Side-chain swaps in an antibody Fv against a Eubacteriales phage protein

The site on this target, a phage protein from Eubacteriales, mixes acidic side chains with aromatic rings and a few basic groups on a largely helical surface. Covering the rings means taking water away from the charges beside them, and a binder has to repay that cost. The effects described here, structures and outcomes alike, are computed predictions rather than measurements, and real binding may differ.

Target sequence: MDKYDKELLKKIDSGEELTRSELCDIIFEFEIERKDGGNRRWSRSVTTISKIGDRYFSTTWEEGLTEYQENEYYYQPVEVEKKTYEKTITVNEWVPVNQESEDK

Starting Fv: VH: QVQLQESGPGLVKPSETLSLTCTVSGYLNISGLAVNWIRQPFGKGLEWMGYIYPGGVTEFNPSLKNRVTISRDTSKNQFSLKLSSVTAADTAVYYCARQASLRIIDYWGQGTTVTVSS VL: DIQMTQSPSSLSASVGDRVTITCRASQDIGDYLNWYQQKPGKAPKLLIYYADNLMSGVPSRFSGSGSGTDYTFTISSLQPEDIATYFCQQNYNYPVTFGGGTKLEIK

Backbone model:
């Protein structure tokens, strides 16, 4: 793990706020997943999952949607972990009456 | 070994758009690469123009705002620079340079000279 | 923007001399300071990264030191092939900025 990567993690662990360029790096260089929020007039909220070493972080930021609206980085990363759940859903479907009576 | 080669027209007329490409060799795929564009007016210092992240998001020097675009074409192993509304002040040697680590620019192309003249 | 003030702008020295070039940043840059050598007609070549780490293949007569806002590049014994312009560069914050350069000549 590079000097910069280690120092970035140390800043996060100490609660020291990342600079704009550090936020851009965690959001874009280490991105493994992103989820777009709904579009607003000039921007949309994006949540990015980043991986640094074996650790994962969620950062929410604002993506500009116009030529003049810059991206904005108001929030610091929050360390997260992936949890997997299984759920059973009931699916109901109306089928034509005649199809299955012939297939015997 | 990685090699970076800039190319494009050497002469561009004022008010037109300068368009350059950076061809990368020594890789199968540039999708994990990040590149800086840096220029050097003759007899002057180096000016960072912008940076493109592996995912394609860009950062630009505010001094060039609204004039510079950086993009990539992974199928051609190429990065591209466009600079609009050029003037004589944009006459320079233009470099593409690989980012080896987030804070280290390690390999530079040989550069290509662009002259802006009517 | 982080301003990089490099001095001297030019320097003339004899073979075997110790050469020192300084770079001052307008704010603390956390050792994210790189040094480049540019020979006439050539692209810059990275010599030193993170203030004091030599790139592979760079002769040991080159060194870097400093922290915070003040950084120093040293050639311990100047050689004829060291004629070049040397640049410092910060990569702490965008935009990336360079020092004005130091043109090094042999007497």
């Amino acid at each position: 793990m590079d000097k910069y990567d280690k120092e970035l993690l140390k800043k996060i662990d100490s609660g020291e706020e990342l600079t704009r360029s550090e936020l851009c790096d965690i959001i874009f260089e280490f991105e493994i997943e992103r989820k777009d929020g709904g579009n607003r007039r000039w921007s949309r909220s994006v949540t990015t999952i980043s991986k640094i070493g074996d650790r994962y972080f969620s950062t929410t930021w604002e993506e500009g949607l116009t030529e003049y609206q810059e991206n904005e980085y108001y929030y610091q990363p929050v360390e997260v972990e992936k949890k997997t759940y299984e759920k059973t859903i009931t699916v109901n479907e109306w089928v034509p009456v005649n199809q299955e009576s012939e297939d015997k | 070994q990685v090699q970076l080669q800039e190319s494009g027209p050497g002469l561009v007329k004022p008010s037109e758009t300068l368009s350059l490409t950076c061809t990368v060799s020594g890789y199968l795929n540039i999708s994990g690469l990040a590149v800086n564009w840096i220029r050097q007016p003759f007899g002057k210092g180096l000016e960072w123009m912008g940076y493109i992240y592996p995912g394609g998001v860009t950062e630009f020097n505010p001094s060039l705002k609204n004039r510079v675009t950086i993009s990539r074409d992974t199928s051609k192993n190429q990065f591209s620079l466009k600079l609009s509304s050029v003037t004589a002040a944009d006459t320079a040697v233009y470099y593409c340079a690989r980012q080896a680590s987030l804070r280290i620019i390690d390999y530079w192309g040989q550069g290509t000279t662009v002259t802006v003249s009517s | 923007d982080i301003q990089m003030t490099q001095s001297p702008s030019s320097l003339s020295a004899s073979v075997g001399d110790r050469v020192t070039i300084t770079c001052r940043a307008s704010q603390d840059i956390g050792d994210y300071l790189n040094w480049y050598q540019q020979k006439p007609g050539k692209a810059p070549k990275l010599l030193i990264y993170y203030a004091d780490n030599l790139m592979s293949g760079v002769p040991s007569r080159f060194s870097g030191s400093g922290s915070g806002t003040d950084y120093t590049f040293t050639i311990s014994s100047l050689q004829p092939e060291d004629i070049a312009t040397y640049f410092c560069q910060q990569n702490y914050n965008y935009p990336v900025t360079f020092g004005g350069g130091t043109k090094l000549e042999i007497k």

Residues are numbered sequentially along each chain, without an antibody numbering scheme, and those marked heavy or light belong to the binder.

In the starting model, heavy Tyr53 lies across target Cys24, Asp25, Phe28 and Glu29, and heavy Glu59 pairs with target Arg20. From CDR-H3, heavy Leu102 and Arg103 both reach target Tyr4 and Asp25. The light chain covers the target's N-terminal end and Ser21. This design is the first running best, and each step is made on the running best and compared with it.

Step 1. Evaluated heavy Arg103Leu + light Tyr92Phe. This binder is predicted to bind more weakly than the running best. Heavy Arg103 forms a salt bridge with target Asp25, rests against target Tyr4, and hydrogen-bonds to both Tyr4 and Ser21. Light Tyr92, in CDR-L3, has a backbone hydrogen bond with target Ser21. The variant cannot be placed reliably, so its contacts are unknown. Losing the charge opposite Asp25 is a plausible cause, since phenylalanine could keep a backbone bond, but the swaps are not tested apart. Neither is kept.

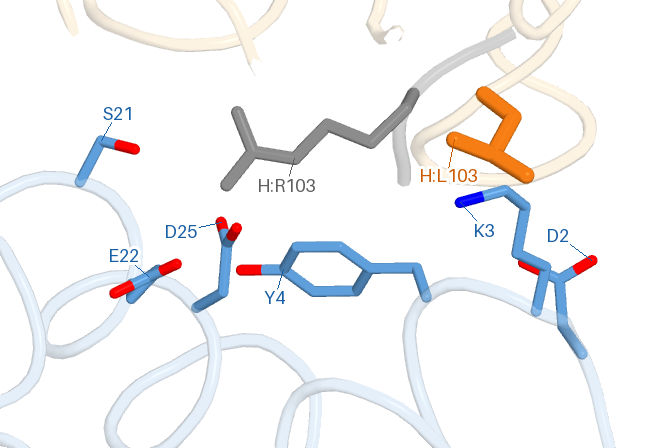
Heavy Arg103Leu overlaid on the earlier design's pose near target Tyr4, Ser21 and Asp25, with the old side chain gray, the new one orange and target residues blue. Each close-up shows one of several predicted models, with close polar atoms joined by dashes; the text follows the consensus of the predictions, so the two can differ.

Step 2. With heavy Pro54His + heavy Ser101Arg, the predicted affinity for the target falls. Heavy Pro54 in CDR-H2 sits against target Glu29, while heavy Ser101 in CDR-H3 only grazes target Asp2. An arginine might seem suited to such acidic surroundings, but no dependable complex emerges and the old contacts do not explain the loss. Both swaps are dropped.

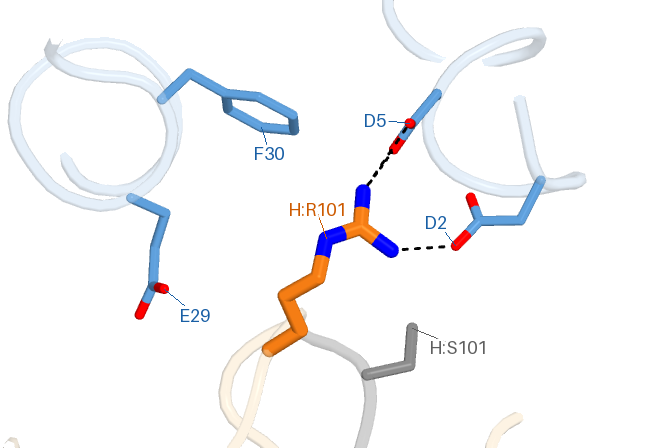
Heavy Ser101Arg with target Asp2, Asp5, Glu29 and Phe30.

Step 3. The heavy Val57Asp + light Tyr94Gly variant is expected to bind the target worse. Heavy Val57 in CDR-H2 touches the ring of target Phe28, and light Tyr94 in CDR-L3 leans on target Ser21. The new arrangement is uncertain. Aspartate would put a negative charge against a nonpolar ring on an acidic surface, and glycine removes a side chain altogether, so either could be responsible. The running best stands.

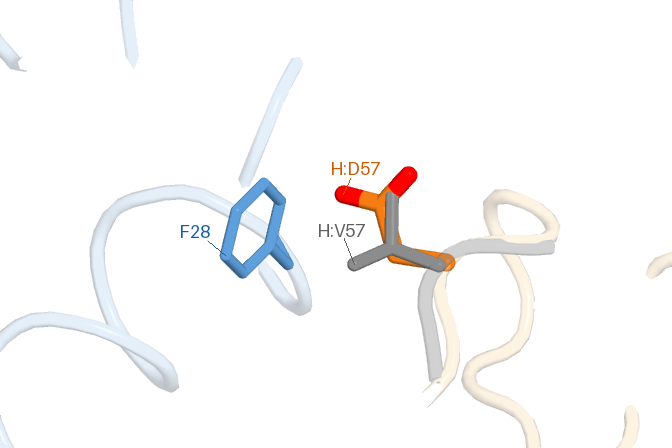
Heavy Val57Asp overlaid on the earlier design's pose beside target Phe28.

Step 4. Evaluated heavy Tyr53Arg + heavy Val57Phe + light Tyr32Val + light Tyr50Trp. Modelled binding is weaker than for the running best. Each replaced tyrosine combines packing with a hydrogen bond to an acidic target residue: heavy Tyr53 to Asp25, light Tyr32 in CDR-L1 to Glu7, and light Tyr50 in CDR-L2 to Asp2. The heavy 57 swap also adds bulk beside target Phe28. With no trustworthy geometry for the variant, the loss cannot be assigned to any one swap, and all are discarded.

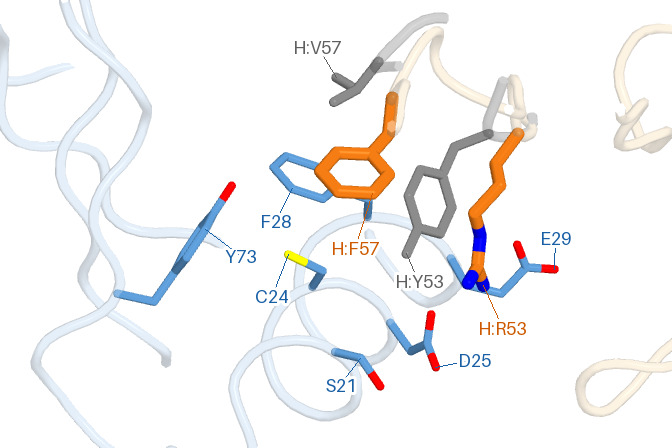
Heavy Tyr53Arg + heavy Val57Phe overlaid on the earlier design's pose near target Cys24, Asp25, Phe28 and Glu29.

Step 5. With heavy Tyr53Leu + heavy Ser101Tyr + heavy Arg103Tyr + light Tyr92His, the computed affinity drops. Target Asp25 takes a hydrogen bond from heavy Tyr53 and a salt bridge from heavy Arg103, and these swaps replace both partners. That may leave its carboxylate poorly compensated, although the new contacts are unresolved and the changes near target Asp2 and Ser21 could also contribute. Nothing is carried forward.

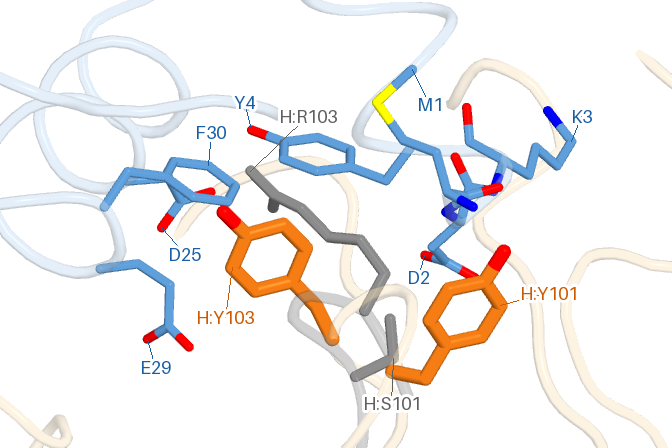
Heavy Arg103Tyr + heavy Ser101Tyr overlaid on the earlier design's pose near target Asp2, Tyr4, Asp25 and Phe30.

Step 6. The light Tyr50Met + light Tyr92Asp variant is predicted to bind worse. Light Tyr50 lies against target Asp2 and Lys3 and hydrogen-bonds to Asp2, while light Tyr92 meets target Ser21. The model gives no firm placement for their replacements. One possibility is that aspartate at light 92 is unwelcome near the acids that follow Ser21 in the target's helix. The starting design remains the running best.

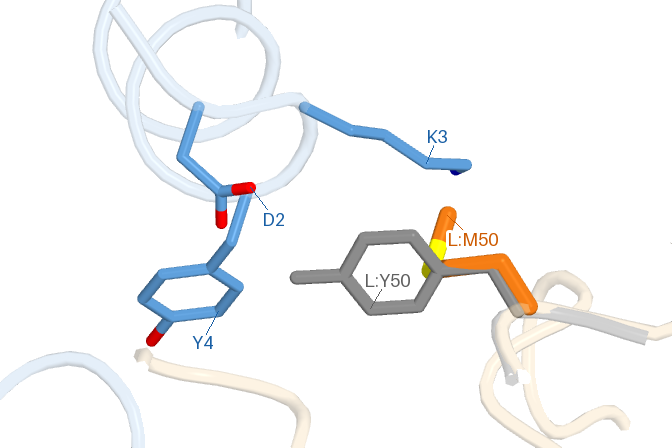
Light Tyr50Met overlaid on the earlier design's pose with target Asp2, Lys3 and Tyr4.

Step 7. Evaluated heavy Tyr53Ser + heavy Ser101Asp + light Asp31Tyr + light Tyr50Trp. This binder is expected to hold the target more weakly than the running best. Serine is too small to span the patch from target Cys24 to Glu29 as heavy Tyr53 does, and aspartate at heavy 101 would bring a like charge toward target Asp2. Light Asp31 in CDR-L1 only brushes target Lys3, which light Tyr50 also contacts. Lost packing and repulsion remain inferences, because the variant has no settled binding mode. The set is dropped.

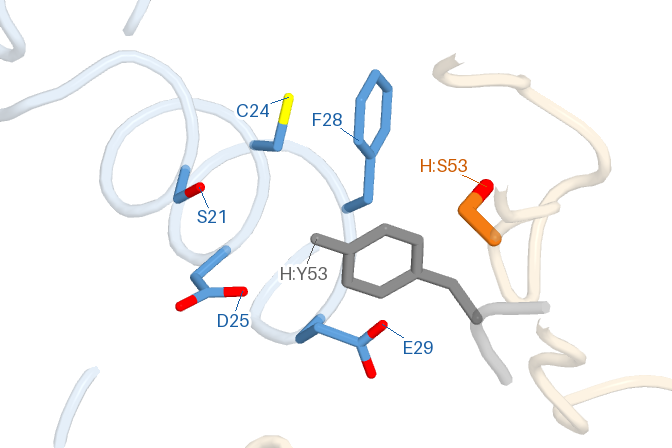
Heavy Tyr53Ser with target Cys24, Asp25, Phe28 and Glu29.

Step 8. With heavy Gly55Arg + heavy Val57Tyr, the predicted affinity rises. Heavy Gly55 in CDR-H2 has no consistent contact, whereas arginine hydrogen-bonds to the backbone of target Glu31. Heavy Tyr57 keeps valine's contact with target Phe28, extends to Trp61, and hydrogen-bonds to Glu31 and Arg34. A ring with a polar tip appears to suit this aromatic patch edged with charges, though neither swap is isolated. Elsewhere, light Tyr94 gains hydrogen bonds with target Ser21 and Asp25, and heavy Arg103 loses its bond to Ser21. This becomes the running best.

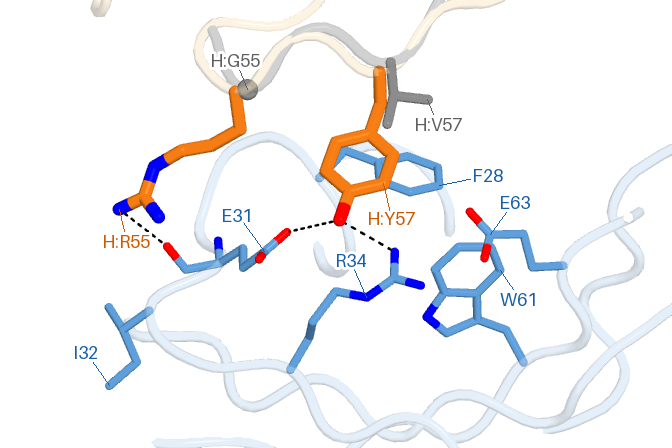
Heavy Val57Tyr + heavy Gly55Arg with target Phe28, Glu31, Arg34 and Trp61.

Step 9. The heavy Pro54Arg + light Asn93Phe variant binds better in the prediction. Heavy Arg54 keeps proline's packing against target Glu29 and adds a salt bridge to it. In CDR-L3, light Phe93 gives up asparagine's hydrogen bonds to target Ser21 and hardly reaches that residue, while neighbouring light Tyr92 gains packing with target Tyr4 and a hydrogen bond to Glu22. The benefit could come from the new charge pair, the altered light-chain contacts or both. Both swaps are carried forward.

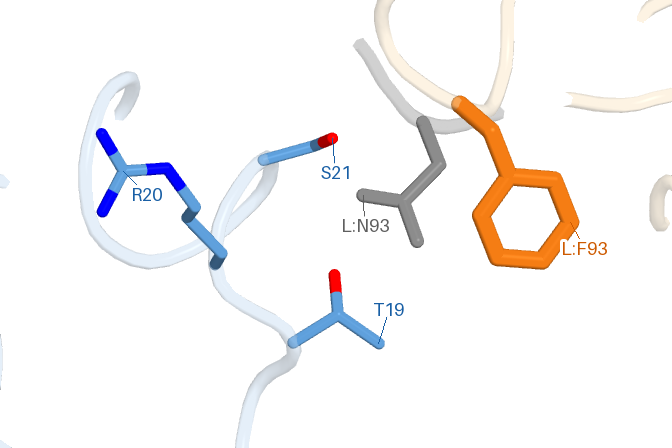
Light Asn93Phe with target Thr19, Arg20 and Ser21.

Step 10. Evaluated heavy Tyr53Trp. This binder is computed to bind more strongly than the running best. The tyrosine at this stage contacts target Asp25, Phe28 and Glu29, with a hydrogen bond to Asp25. Tryptophan gives up that bond and lies over target Cys24, Phe28 and Glu29. The gain belongs to this swap alone, and it suggests that the fit of a broad ring matters more here than the hydroxyl. Heavy Trp53 is kept.

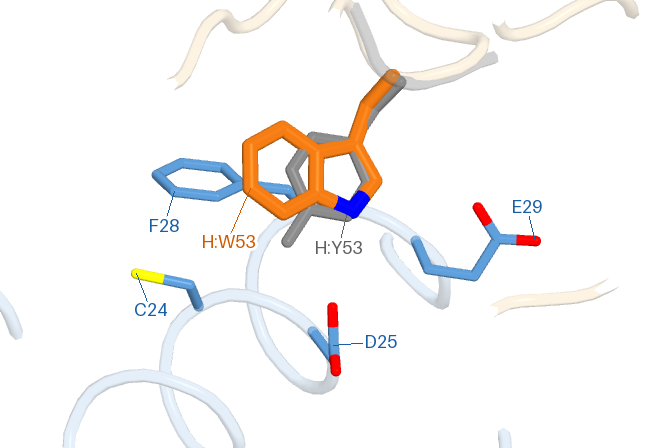
Heavy Tyr53Trp with target Cys24, Asp25, Phe28 and Glu29.

Step 11. With light Tyr32Asn, the modelled affinity falls sharply. Light Tyr32 rests against target Tyr4 and hydrogen-bonds to Glu7, whereas asparagine only skims Tyr4 and makes no bond to Glu7. Light Tyr50 also loses its hold on target Asp2. New framework contacts, from heavy Lys65 to target Glu70 and heavy Asn66 to target Tyr68, do not make up the difference. The position seems to need tyrosine's ring and reach, and light Tyr32 stays.

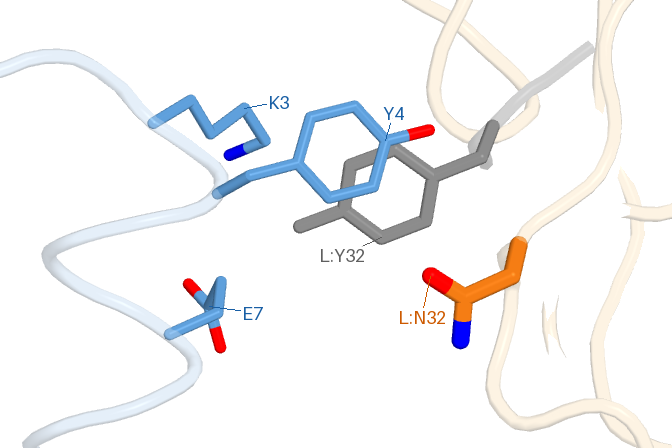
Light Tyr32Asn with target Lys3, Tyr4 and Glu7.

Step 12. The heavy Leu102Arg + heavy Arg103Met variant is expected to bind far worse. Heavy Leu102 nestles among target Tyr4, Asp25, Glu29 and Phe30, and heavy Arg103 pairs with Asp25. The swaps in effect move the positive charge back by one residue, and no credible complex results. A likely reading is that the nonpolar and charged roles in this loop are not interchangeable, although either swap alone might account for the loss. Neither is retained.

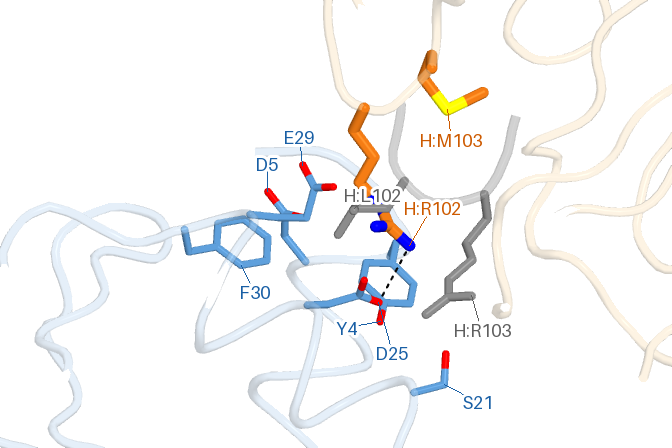
Heavy Leu102Arg + heavy Arg103Met with target Tyr4, Asp25, Glu29 and Phe30.

Step 13. Evaluated heavy Arg54Tyr. Predicted binding is much weaker than for the running best. Tyrosine still lies against target Glu29 and hydrogen-bonds to its backbone, but the salt bridge is gone. Farther away, light Tyr50 loses contact with target Asp2, and light Tyr92 regains a backbone bond with target Ser21. This single swap shows that arginine is preferred to tyrosine here, probably for its charge. Heavy Arg54 stays.

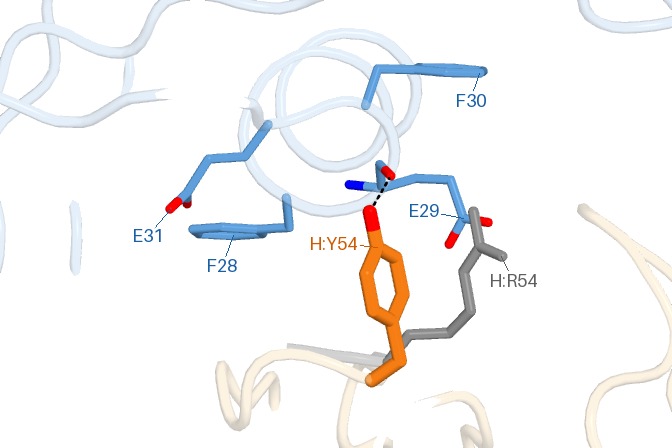
Heavy Arg54Tyr with target Phe28, Glu29, Phe30 and Glu31.

Step 14. With heavy Ser101Ala + heavy Arg103Lys + light Tyr50Asp + light Tyr92Leu, the computed affinity rises. Heavy Lys103 preserves the salt bridge to target Asp25 and the packing against Tyr4, without arginine's hydrogen bond to Tyr4. Heavy Ala101, like serine, scarcely meets target Asp2. Light Asp50 lets go of Asp2 and only grazes target Lys3, and light Leu92 keeps target Tyr4 but loses Glu22. Meanwhile light Tyr32 gains packing with target Lys3, and light Tyr94 with target Asp25. Given the lost hydrogen bonds, the contacts do not readily explain the gain. The whole set enters the running best.

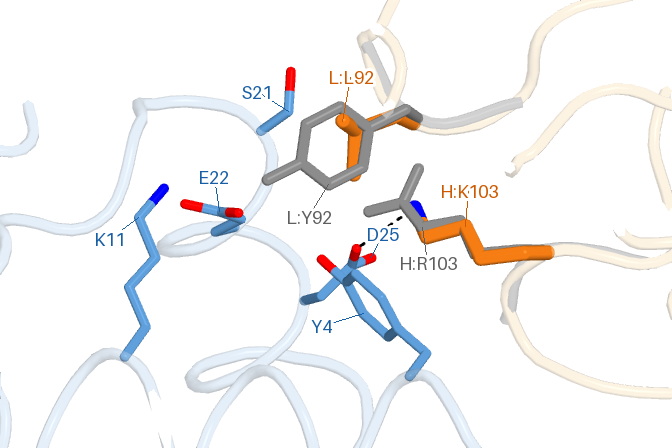
Light Tyr92Leu + heavy Arg103Lys with target Tyr4, Ser21, Glu22 and Asp25.

Step 15. The heavy Tyr57Phe + light Asp50Gly variant is predicted to bind far worse. Phenylalanine lacks the hydroxyl with which heavy Tyr57 can hydrogen-bond to target Glu31 and Arg34. Light Asp50 has only marginal contact with target Lys3, so the hydroxyl is the more obvious suspect. However, glycine could loosen CDR-L2, and the variant's placement is too uncertain to decide. Both swaps are dropped.

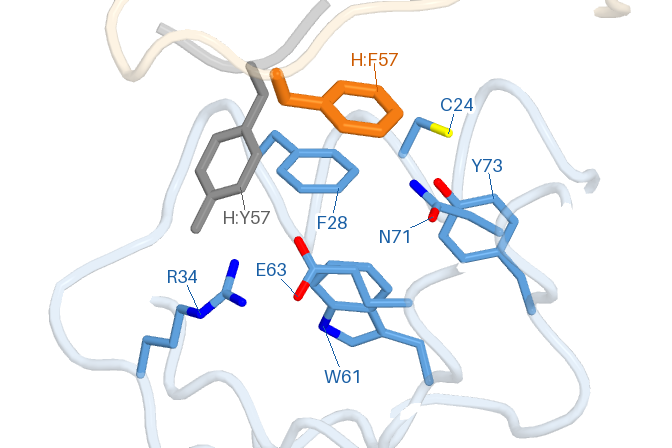
Heavy Tyr57Phe with target Phe28, Arg34, Trp61 and Glu63.

Step 16. Evaluated heavy Arg54Ser + heavy Leu102Ile + light Asp31His + light Tyr94Leu. This binder is modelled as binding much more weakly than the running best. Serine cannot replace the salt bridge from heavy Arg54 to target Glu29, and leucine lacks the polar tip of light Tyr94, which hydrogen-bonds to target Asp25. Isoleucine changes the branching of heavy 102 beside target Tyr4 and Phe30, while light Asp31 has little contact to lose. The new contacts cannot be read with confidence, so no swap is singled out, and none is kept.

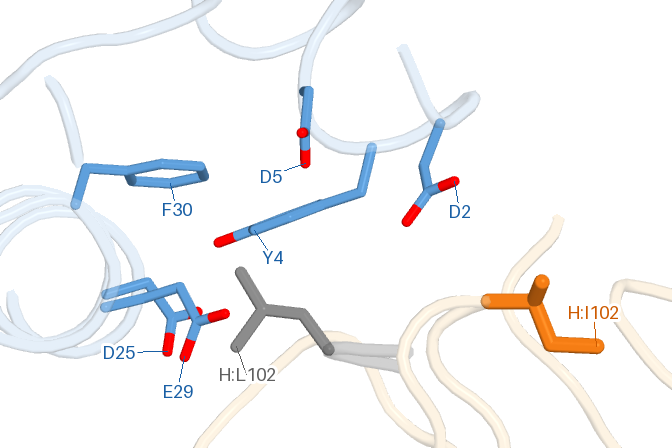
Heavy Leu102Ile overlaid on the earlier design's pose near target Tyr4, Asp25, Glu29 and Phe30.

The overall best is the design from step 14, which has a confidently modelled interface and is predicted to bind far better than the start. Its heavy chain carries Tyr53Trp + Pro54Arg + Gly55Arg + Val57Tyr + Ser101Ala + Arg103Lys, and its light chain carries Tyr50Asp + Tyr92Leu + Asn93Phe.

Final Fv: VH: QVQLQESGPGLVKPSETLSLTCTVSGYLNISGLAVNWIRQPFGKGLEWMGYIWRRGYTEFNPSLKNRVTISRDTSKNQFSLKLSSVTAADTAVYYCARQAALKIIDYWGQGTTVTVSS VL: DIQMTQSPSSLSASVGDRVTITCRASQDIGDYLNWYQQKPGKAPKLLIYDADNLMSGVPSRFSGSGSGTDYTFTISSLQPEDIATYFCQQNLFYPVTFGGGTKLEIK

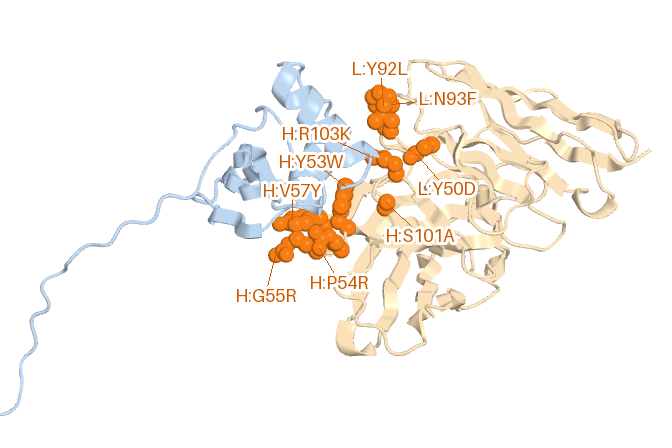
The whole final complex, with the target pale blue, the binder pale orange and side chains that differ from the start as orange spheres.

The predictions favor positive charges placed opposite particular target acids: arginine at heavy 54 for Glu29, and lysine or arginine at heavy 103 for Asp25. Beside these they favor nonpolar cover, with tryptophan at heavy 53 over target Cys24 and Phe28, and leucine at heavy 102 against target Tyr4 and Phe30. Tyrosine suits positions that both pack and hydrogen-bond: heavy 57 at target Phe28, Trp61, Glu31 and Arg34, light 32 at target Tyr4 and Glu7, and light 94 at target Ser21 and Asp25. Around the edge, heavy Arg55 meets target Glu31, light Leu92 and Phe93 meet target Tyr4 and Thr19, and the unvaried heavy Glu59 and Lys65 pair with target Arg20 and Glu70.

Single swaps support the preferences at heavy 53, heavy 54 and light 32, while the rest depend on grouped swaps and modelled contacts. On that evidence, the predictions argue against shrinking the rings at heavy 53 and light 32, removing the charge at heavy 54 or 103, moving a charge onto heavy 102, or giving up the tyrosines at heavy 57 and light 94.